Side-chain swaps in a minibinder for a Kangiella DUF2059 protein

The target is a DUF2059 domain-containing protein from Kangiella.

Target sequence: MKLTQSLALFFFVILGSSASLANDQGQSNDAHTQAIIDILDAIDTPNITRRAMMNSFAQDTSGDISDEFANCVNQNLTDDMLYEMFIPVYRTNLDQNTTANLAEFFQTETGKKFGIIVRIQTGEDLPMPNMTAEDMRVYTQYENDILSLGNDQLVADAEAAGMQMGMQLGLDCADSL

Starting binder: MFVVYFLAGGLIRLLAEAIDAIKEDVDENGEPTIEEARKIVDKAKEKWNKLVKEKSKEYKEKFKEKL

The predicted pose of the binder on its target:
Amino acid sequence: MKLTQSLALFFFVILGSSASLANDQGQSNDAHTQAIIDILDAIDTPNITRRAMMNSFAQDTSGDISDEFANCVNQNLTDDMLYEMFIPVYRTNLDQNTTANLAEFFQTETGKKFGIIVRIQTGEDLPMPNMTAEDMRVYTQYENDILSLGNDQLVADAEAAGMQMGMQLGLDCADSL
Amino acid sequence: MFVVYFLAGGLIRLLAEAIDAIKEDVDENGEPTIEEARKIVDKAKEKWNKLVKEKSKEYKEKFKEKL
Repeated sequence: MKLTQSLALFFFVILGSSASLANDQGQSNDAHTQAIIDILDAIDTPNITRRAMMNSFAQDTSGDISDEFANCVNQNLTDDMLYEMFIPVYRTNLDQNTTANLAEFFQTETGKKFGIIVRIQTGEDLPMPNMTAEDMRVYTQYENDILSLGNDQLVADAEAAGMQMGMQLGLDCADSL
Repeated sequence: MFVVYFLAGGLIRLLAEAIDAIKEDVDENGEPTIEEARKIVDKAKEKWNKLVKEKSKEYKEKFKEKL
């Protein structure tokens, strides 16, 4: 991973939207893409992203970012934009088998606890799930698939895509004010 | 005038490291208490916040260069 070279990344999931998208589609185009959508939804990607953005604004808001600019960015950062950004990155870096296994993992009791832990890590005030030996056995079964979400190339590509989108959104908002 | 900075992939890697630490503790000591597991996750949360802060500064500089 190239954190010192890293550009803006964001990762978000709307809890519940994943199940709705998967159940309501009936027209899923590509099992690879659908699995990716399910993964992004299971870990609450849109809310995590918005929370990270709001925290970033709060950290440096002492005169650097106007309320009007922050509102513009928040209102224009849509779920569709985030999925359109992340889907190609995940497709390029994770094969269909890996994404299917990950989508399956996040439907297990352990995977749901993992989703809660991600939300806690990014600032949501939730009770910590009780982690058991069974959860560790399930994690071990999917360990290689889970770790591939953090592989260096995926992280670098997601960061580059996130910076490109974030830069464009920022420029669009600056121009509209 | 700033582009908001996000680290999706870095988040997952830090989370996987926290889970591995919990698993290692379970292997040595049995199931962790909720408090022990929360400590590990809180360390990952602090690393995440620090990374977001550092990258926000970097991207503000890059955004200013584009203006």

Every structure and outcome here is a computational prediction, not a measurement.

Q: What happens when the binder takes Lys55 to Val and Phe63 to Gln? In its second helix, Lys55 grazes the target's Glu159, while Phe63 rests on Met167, Gly170 and Leu171.

A: This candidate underperforms in silico and cannot be placed reliably on the target. Removing a ring from a greasy patch is a plausible cause, though neither swap is tested alone. The starting binder remains the working design.

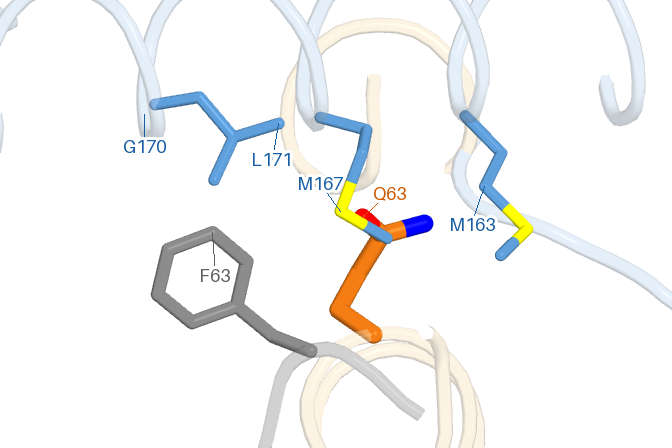
Phe63 to Gln, overlaid on the earlier pose near target Met167, Gly170 and Leu171, with the old side chain gray, the new one orange and target residues blue. In every panel, a dashed line is a polar contact in that particular model; the text counts only contacts that most of the models share.

Q: How about Phe6 to Trp and Leu14 to Ile, in the first helix? Phe6 touches target Thr49, and Leu14 only brushes target Gln121.

A: The pair underperforms in silico, with no dependable pose. Tryptophan may be too bulky here, but there are no contacts to check that against.

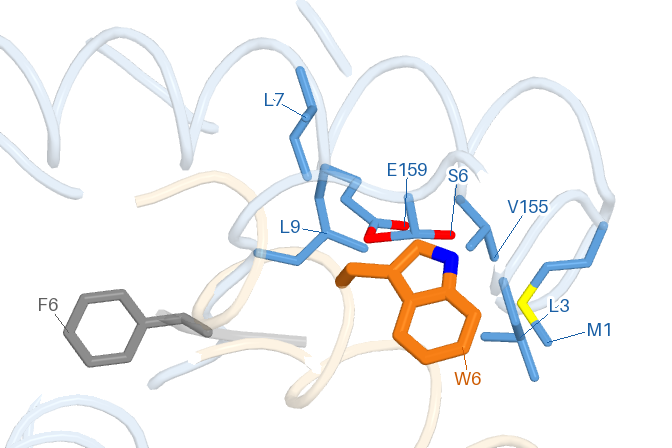
Phe6 to Trp, overlaid on the earlier pose near target Leu7, Leu9, Val155 and Glu159.

Q: What of Gly9 to Gln and Lys23 to Tyr? Gly9 skims the target's Val155, and Lys23 lies against its Tyr139.

A: In silico, the candidate underperforms, and its placement is uncertain. A side chain where glycine had none could crowd the interface.

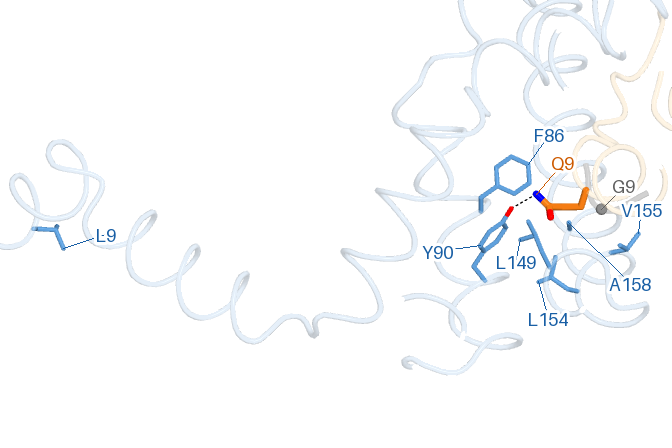
Gly9 to Gln, with target Phe86, Tyr90, Leu149 and Val155.

Q: What do Val4 to Pro and Ala8 to Phe do? Early in the first helix, Val4 meets target Met53 and Phe57, and Ala8 meets target Phe86.

A: They outperform the start in silico, and both enter the working design. Pro4 touches the target's Met53 and Ser56, while Phe8 reaches its Ile43, Phe86 and Tyr90. Proline suits a helix's first turn, and the ring may fill hydrophobic space, but the credit cannot be divided.

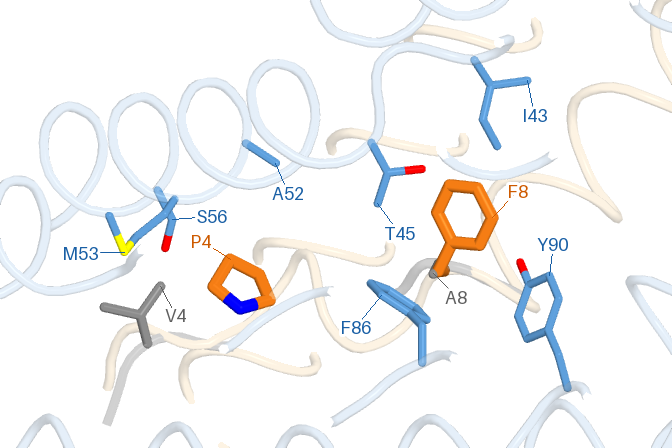
Val4 to Pro and Ala8 to Phe, with the old binder overlaid, near target Ile43, Met53, Ser56, Phe86 and Tyr90.

Q: And Phe2 to Met with Lys23 to Tyr? Phe2, in the opening loop, contacts target Phe57, and Lys23 contacts target Met136 and Tyr139.

A: The result is level in silico, so neither is kept. Met2 moves to target Phe69, and Tyr23 retains target Met136. Tyrosine seems tolerable here, which points tentatively to Gln9 as the earlier problem.

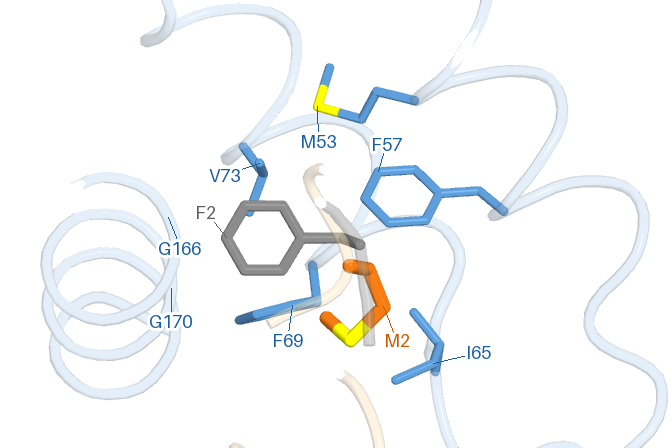
Phe2 to Met, with target Met53, Phe57 and Phe69.

Q: Where do Leu14 to Gln and Tyr59 to Lys lead? Leu14 is just within reach of target Gln121. Tyr59, in the second helix, hydrogen-bonds to target Glu159 and leans on Met163.

A: This candidate underperforms badly in silico, and no trustworthy pose emerges. Lysine might pair with the glutamate, but probably covers the methionine less well than a ring.

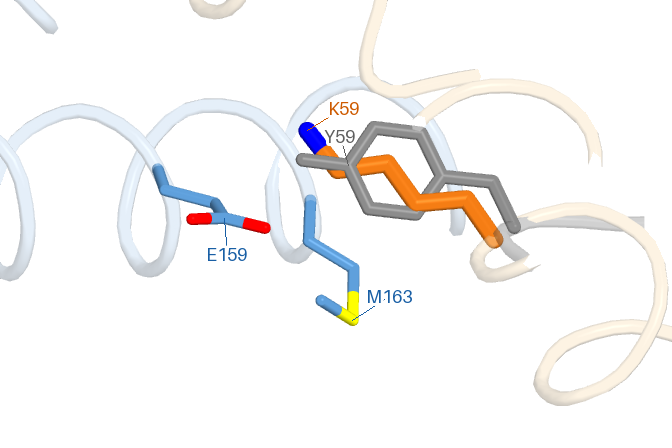
Tyr59 to Lys, overlaid on the earlier pose beside target Glu159 and Met163.

Q: What follows from Tyr5 to Leu and Ala16 to Ile? In the first helix, Tyr5 has no consistent partner, and Ala16 lightly touches target Tyr139 and Leu147.

A: The pair outperforms the working design in silico by a wide margin and is carried forward. Leu5 settles against the target's Leu77, Gly162, Met165 and Gly166, and Ile16 against its Ile146 and Leu147. Two underused positions now bury nonpolar surface, which likely explains their joint gain.

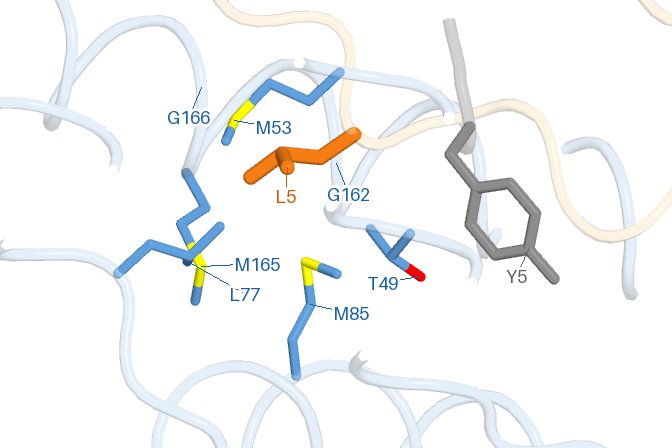
Tyr5 to Leu, with the old binder overlaid, near target Leu77, Gly162, Met165 and Gly166.

Q: How does Trp48 to Asn fare alongside Tyr59 to Lys? Trp48, in the second helix, covers target Ala52 and Thr122, and Tyr59 rests on target Met163.

A: It underperforms heavily in silico. Lys59 still reaches Met163, but Asn48 finds no lasting partner, and the binder's Leu11 and Leu15 lose target Val118. Giving up the large ring may loosen neighboring packing, though Lys59 could share the blame.

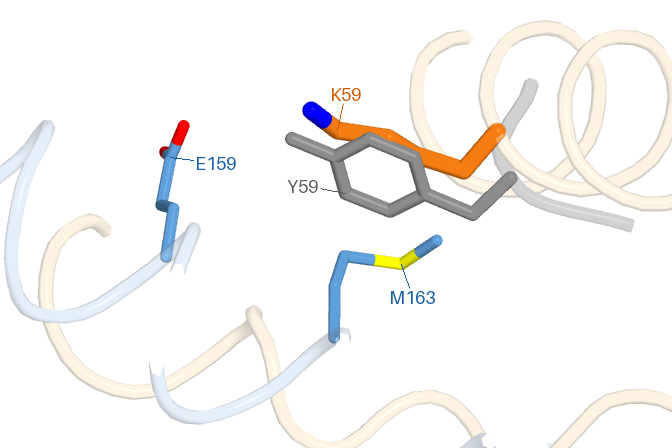
Tyr59 to Lys, with target Glu159 and Met163.

Q: What about Ala37 to Tyr and Lys60 to Arg, both in the second helix? Ala37 touches target Met128. Lys60 forms salt bridges with target Asp60 and Asp64 and a hydrogen bond with Ser62.

A: In silico, this underperforms by a long way. Tyr37 hydrogen-bonds to the backbone of target Met131 instead, and Arg60 keeps only target Asp60. The ring may disturb the fit against the target's loop, and arginine seems a poorer match for the acidic site.

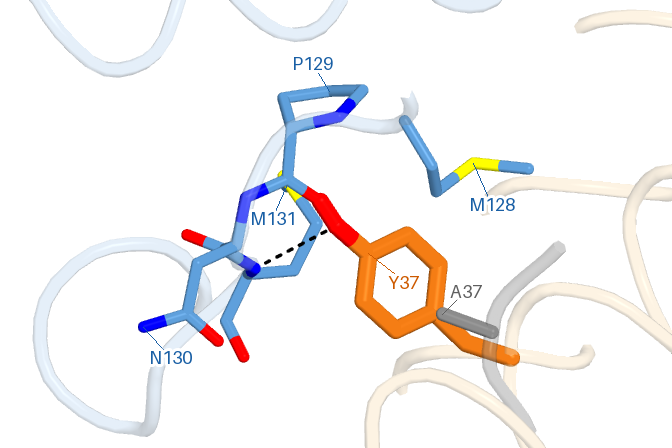
Ala37 to Tyr, with target Met128, Pro129, Asn130 and Met131.

Q: What comes of Phe8 to Tyr and Ile19 to Arg? Phe8 sits among target Ile43, Thr45, Phe86 and Tyr90, and Ile19, in the same helix, among target Phe114, Met136 and Tyr139.

A: The candidate underperforms sharply in silico. Tyr8 hydrogen-bonds to target Tyr90 and the Leu149 backbone, while Arg19 bonds to target Thr140 and forms a salt bridge with Glu143. These links may not repay the cost of burying polar groups in oily surroundings.

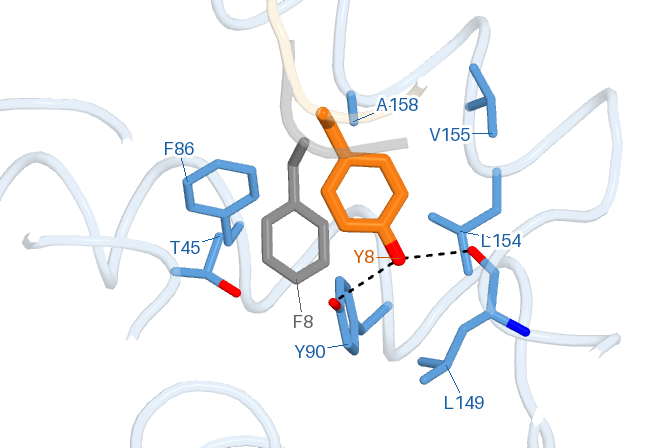
Phe8 to Tyr, with target Phe86, Tyr90, Leu149 and Leu154.

Q: And Leu14 to Val with Glu31 to Met? Leu14 grazes target Gln121. Glu31, between the binder's helices, touches target Thr132 and Ala133 and hydrogen-bonds to the latter's backbone.

A: Together they underperform severely in silico. Val14 still grazes Gln121, and Met31 adds target Met131 but loses the hydrogen bond. That bond may anchor the loop, and valine is also a weaker helix former than leucine.

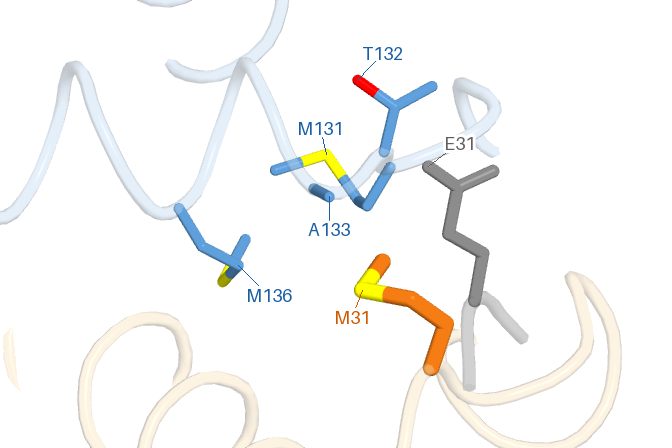
Glu31 to Met, with target Met131, Thr132 and Ala133.

Q: What is the effect of Val3 to Asn and Lys45 to Trp? Val3, in the first helix, nestles among target Met53, Phe57, Phe69, Val73 and Gly166. Lys45, in the second, lies on target Gln121.

A: This pair underperforms greatly in silico. Trp45 adds target Thr122, but Asn3 shifts to target Gly162 and the Glu159 backbone, and the binder's Pro4 loses its contacts. A polar group probably suits that hydrophobic pocket poorly.

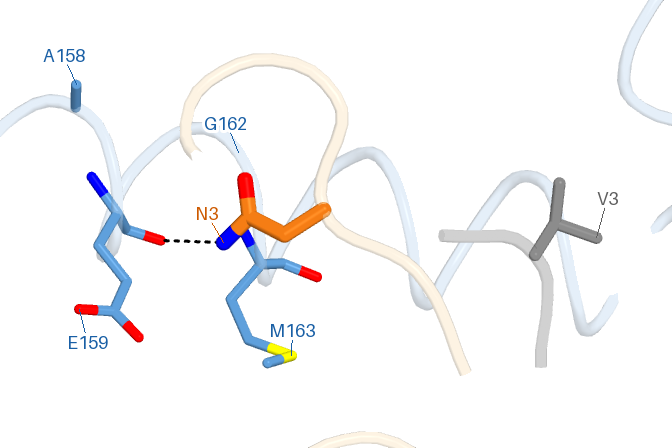
Val3 to Asn, with the old binder overlaid, near target Glu159 and Gly162.

Q: How do Leu5 to Phe and Phe8 to Ala compare? Leu5 occupies the target patch around Leu77 and Met165, and Phe8 the one around Phe86 and Tyr90.

A: They roughly tie the working design in silico and are not adopted. Phe5 only brushes target Met53, and Ala8 has no stable partner. The contacts do not explain the tie, which warns against crediting the earlier gains to Leu5 or Phe8 alone.

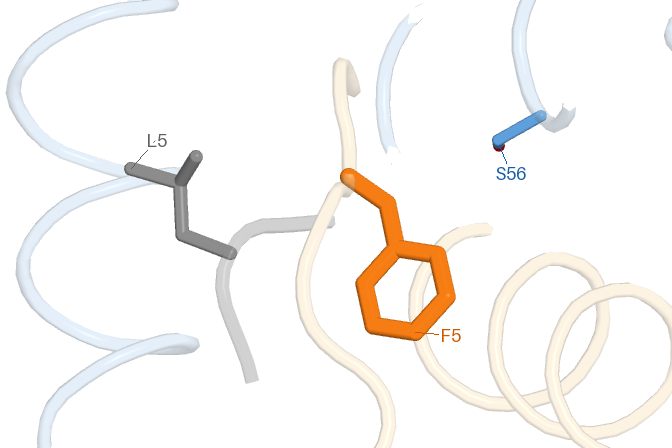
Leu5 to Phe, with the old binder overlaid, near target Ser56.

Q: What about Val41 to Ile and Ser56 to Thr, in the second helix? Val41 meets target Ile117, Ile120 and Met128, and the binder's Ser56 hydrogen-bonds to the target's own Ser56.

A: The candidate underperforms in silico. Thr56 preserves the bond, while Ile41 loses target Ile120, hinting at a site too snug for an extra carbon.

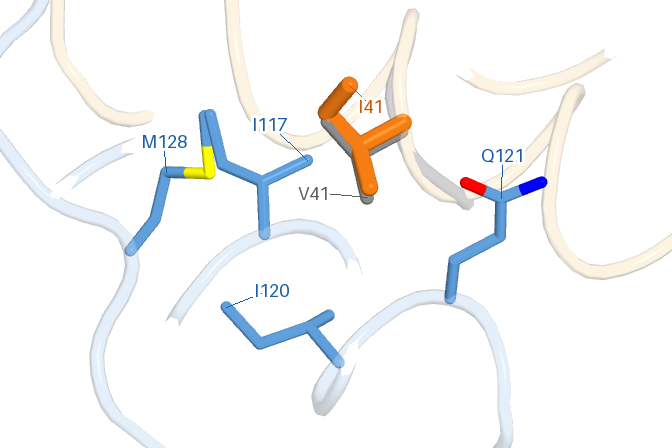
Val41 to Ile, with target Ile117, Ile120 and Met128.

Q: What happens with Phe6 to Met and Ile34 to Pro? Phe6 now lies on target Glu159, and Ile34, early in the second helix, on target Met128 and Asn130.

A: This one outperforms in silico and becomes the working design. Met6 keeps Glu159 and adds target Gly162 and Met163, while Pro34 retains both partners. Flexible methionine may fit better than a ring, and proline may steady the helix's start. Either could be responsible.

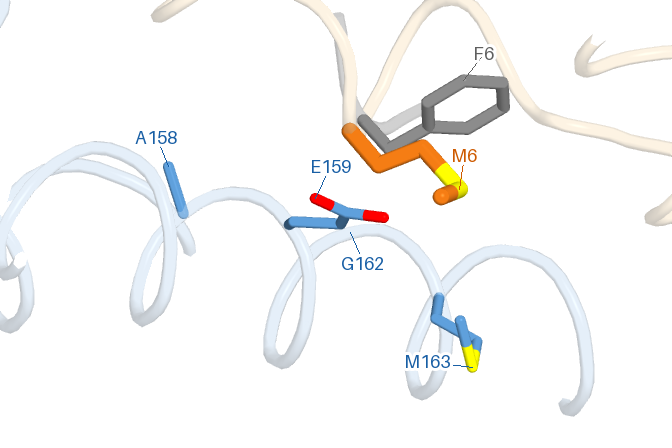
Phe6 to Met, with target Glu159, Gly162 and Met163.

Q: And Phe2 to Leu with Ala44 to Ser? Phe2 now sits in the target pocket lined by Met53, Phe57, Phe69 and Val73. Ala44, in the second helix, touches target Gln121.

A: Little changes in silico, and the working design stays. Leu2 trades the target's phenylalanines for its Met165 and Leu169, and Ser44 hydrogen-bonds to Gln121. Position 2 appears to accept various sizable hydrophobic residues.

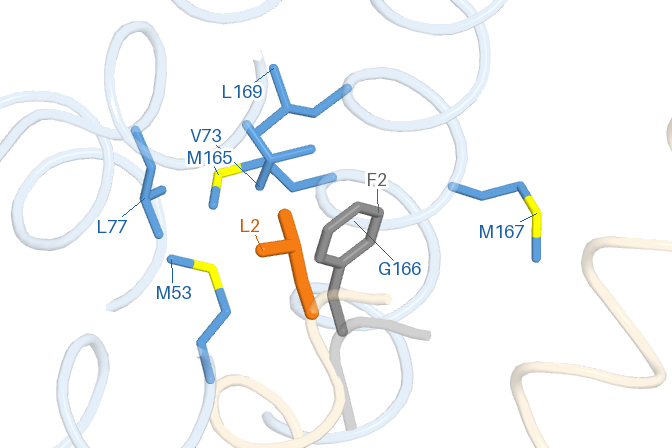
Phe2 to Leu, with target Met53, Val73, Met165 and Leu169.

Q: What do Ile12 to Gln and Ile16 to Leu do? In the first helix, Ile12 contacts target Leu149, and Ile16 contacts target Ile146 and Leu147.

A: They underperform by a large margin in silico. Leu16 keeps the same partners, whereas Gln12 leaves Leu149 for target Leu154 and Val155 and hydrogen-bonds to Tyr90. The buried amide is the likelier culprit.

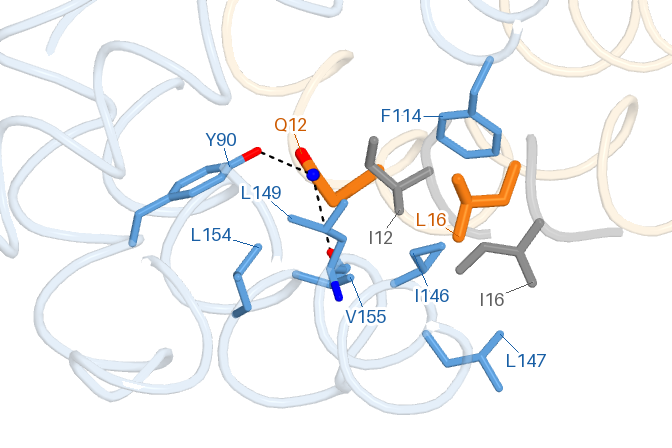
Ile12 to Gln and Ile16 to Leu, with the old binder overlaid, near target Tyr90, Ile146, Leu147 and Leu149.

Q: How does Ile12 to Gln fare with Tyr59 to Phe? Ile12 rests on target Leu149, and Tyr59 on target Met163 and Met167.

A: In silico, it underperforms steeply. Phe59 keeps both methionines and adds target Gly166, while Gln12 touches Leu149 and again bonds to target Tyr90. Gln12 is common to both setbacks, suggesting this position prefers a nonpolar residue, though the lost tyrosine hydroxyl could matter too.

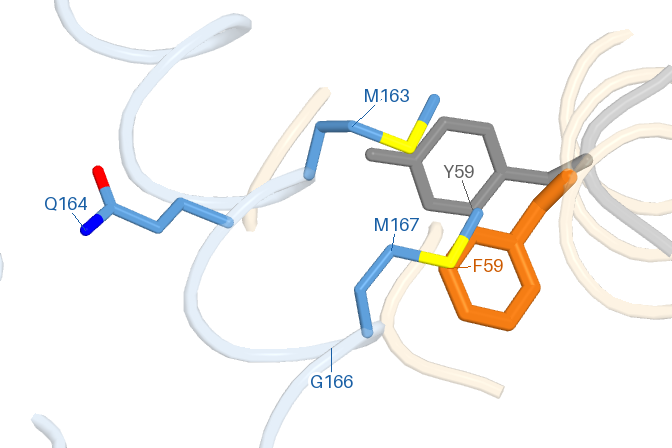
Tyr59 to Phe, with target Met163, Gly166 and Met167.

The best design carries Val4 to Pro, Tyr5 to Leu, Phe6 to Met, Ala8 to Phe, Ala16 to Ile and Ile34 to Pro. It far outperforms the start in silico, with a confidently predicted interface.

Final binder: MFVPLMLFGGLIRLLIEAIDAIKEDVDENGEPTPEEARKIVDKAKEKWNKLVKEKSKEYKEKFKEKL

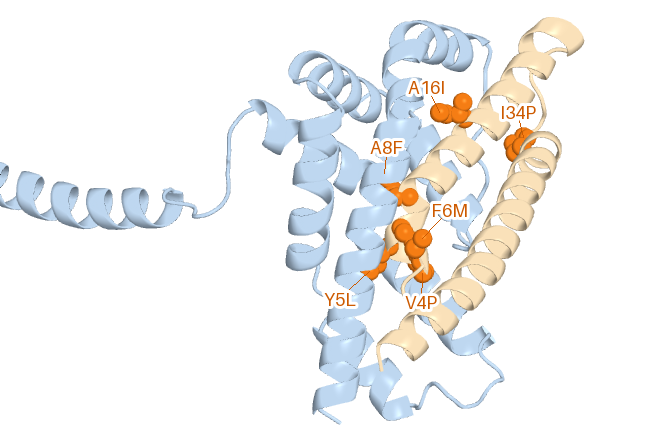
The final complex, with the target pale blue, the binder pale orange and side chains that differ from the start as orange spheres.

For this target, the predictions favor a largely hydrophobic first helix. Binder positions 2 to 6 suit nonpolar residues against the target surface around Met53, Phe69 and Gly162. Isoleucines at 12, 16 and 19 cover the target's Leu149, Leu147 and Phe114. Phe8 fits beside target Phe86 and Tyr90, but neither it nor Leu5 appears indispensable.

Along the second helix, the predictions favor proline at 34 and compact Ala37 and Val41 near target Met128. They also favor rings at 48, facing target Thr122, and at 59 and 63, facing target Met163 and Met167. Useful polar contacts seem to be binder Glu31 with the target's Ala133 backbone and binder Lys60 with its Asp60.

The predictions argue against polar or charged swaps at binder positions 3, 12 and 19, even when they add hydrogen bonds, and against extra bulk at 6, 9, 37 and 41. Because the swaps come in pairs, each of these preferences remains an inference.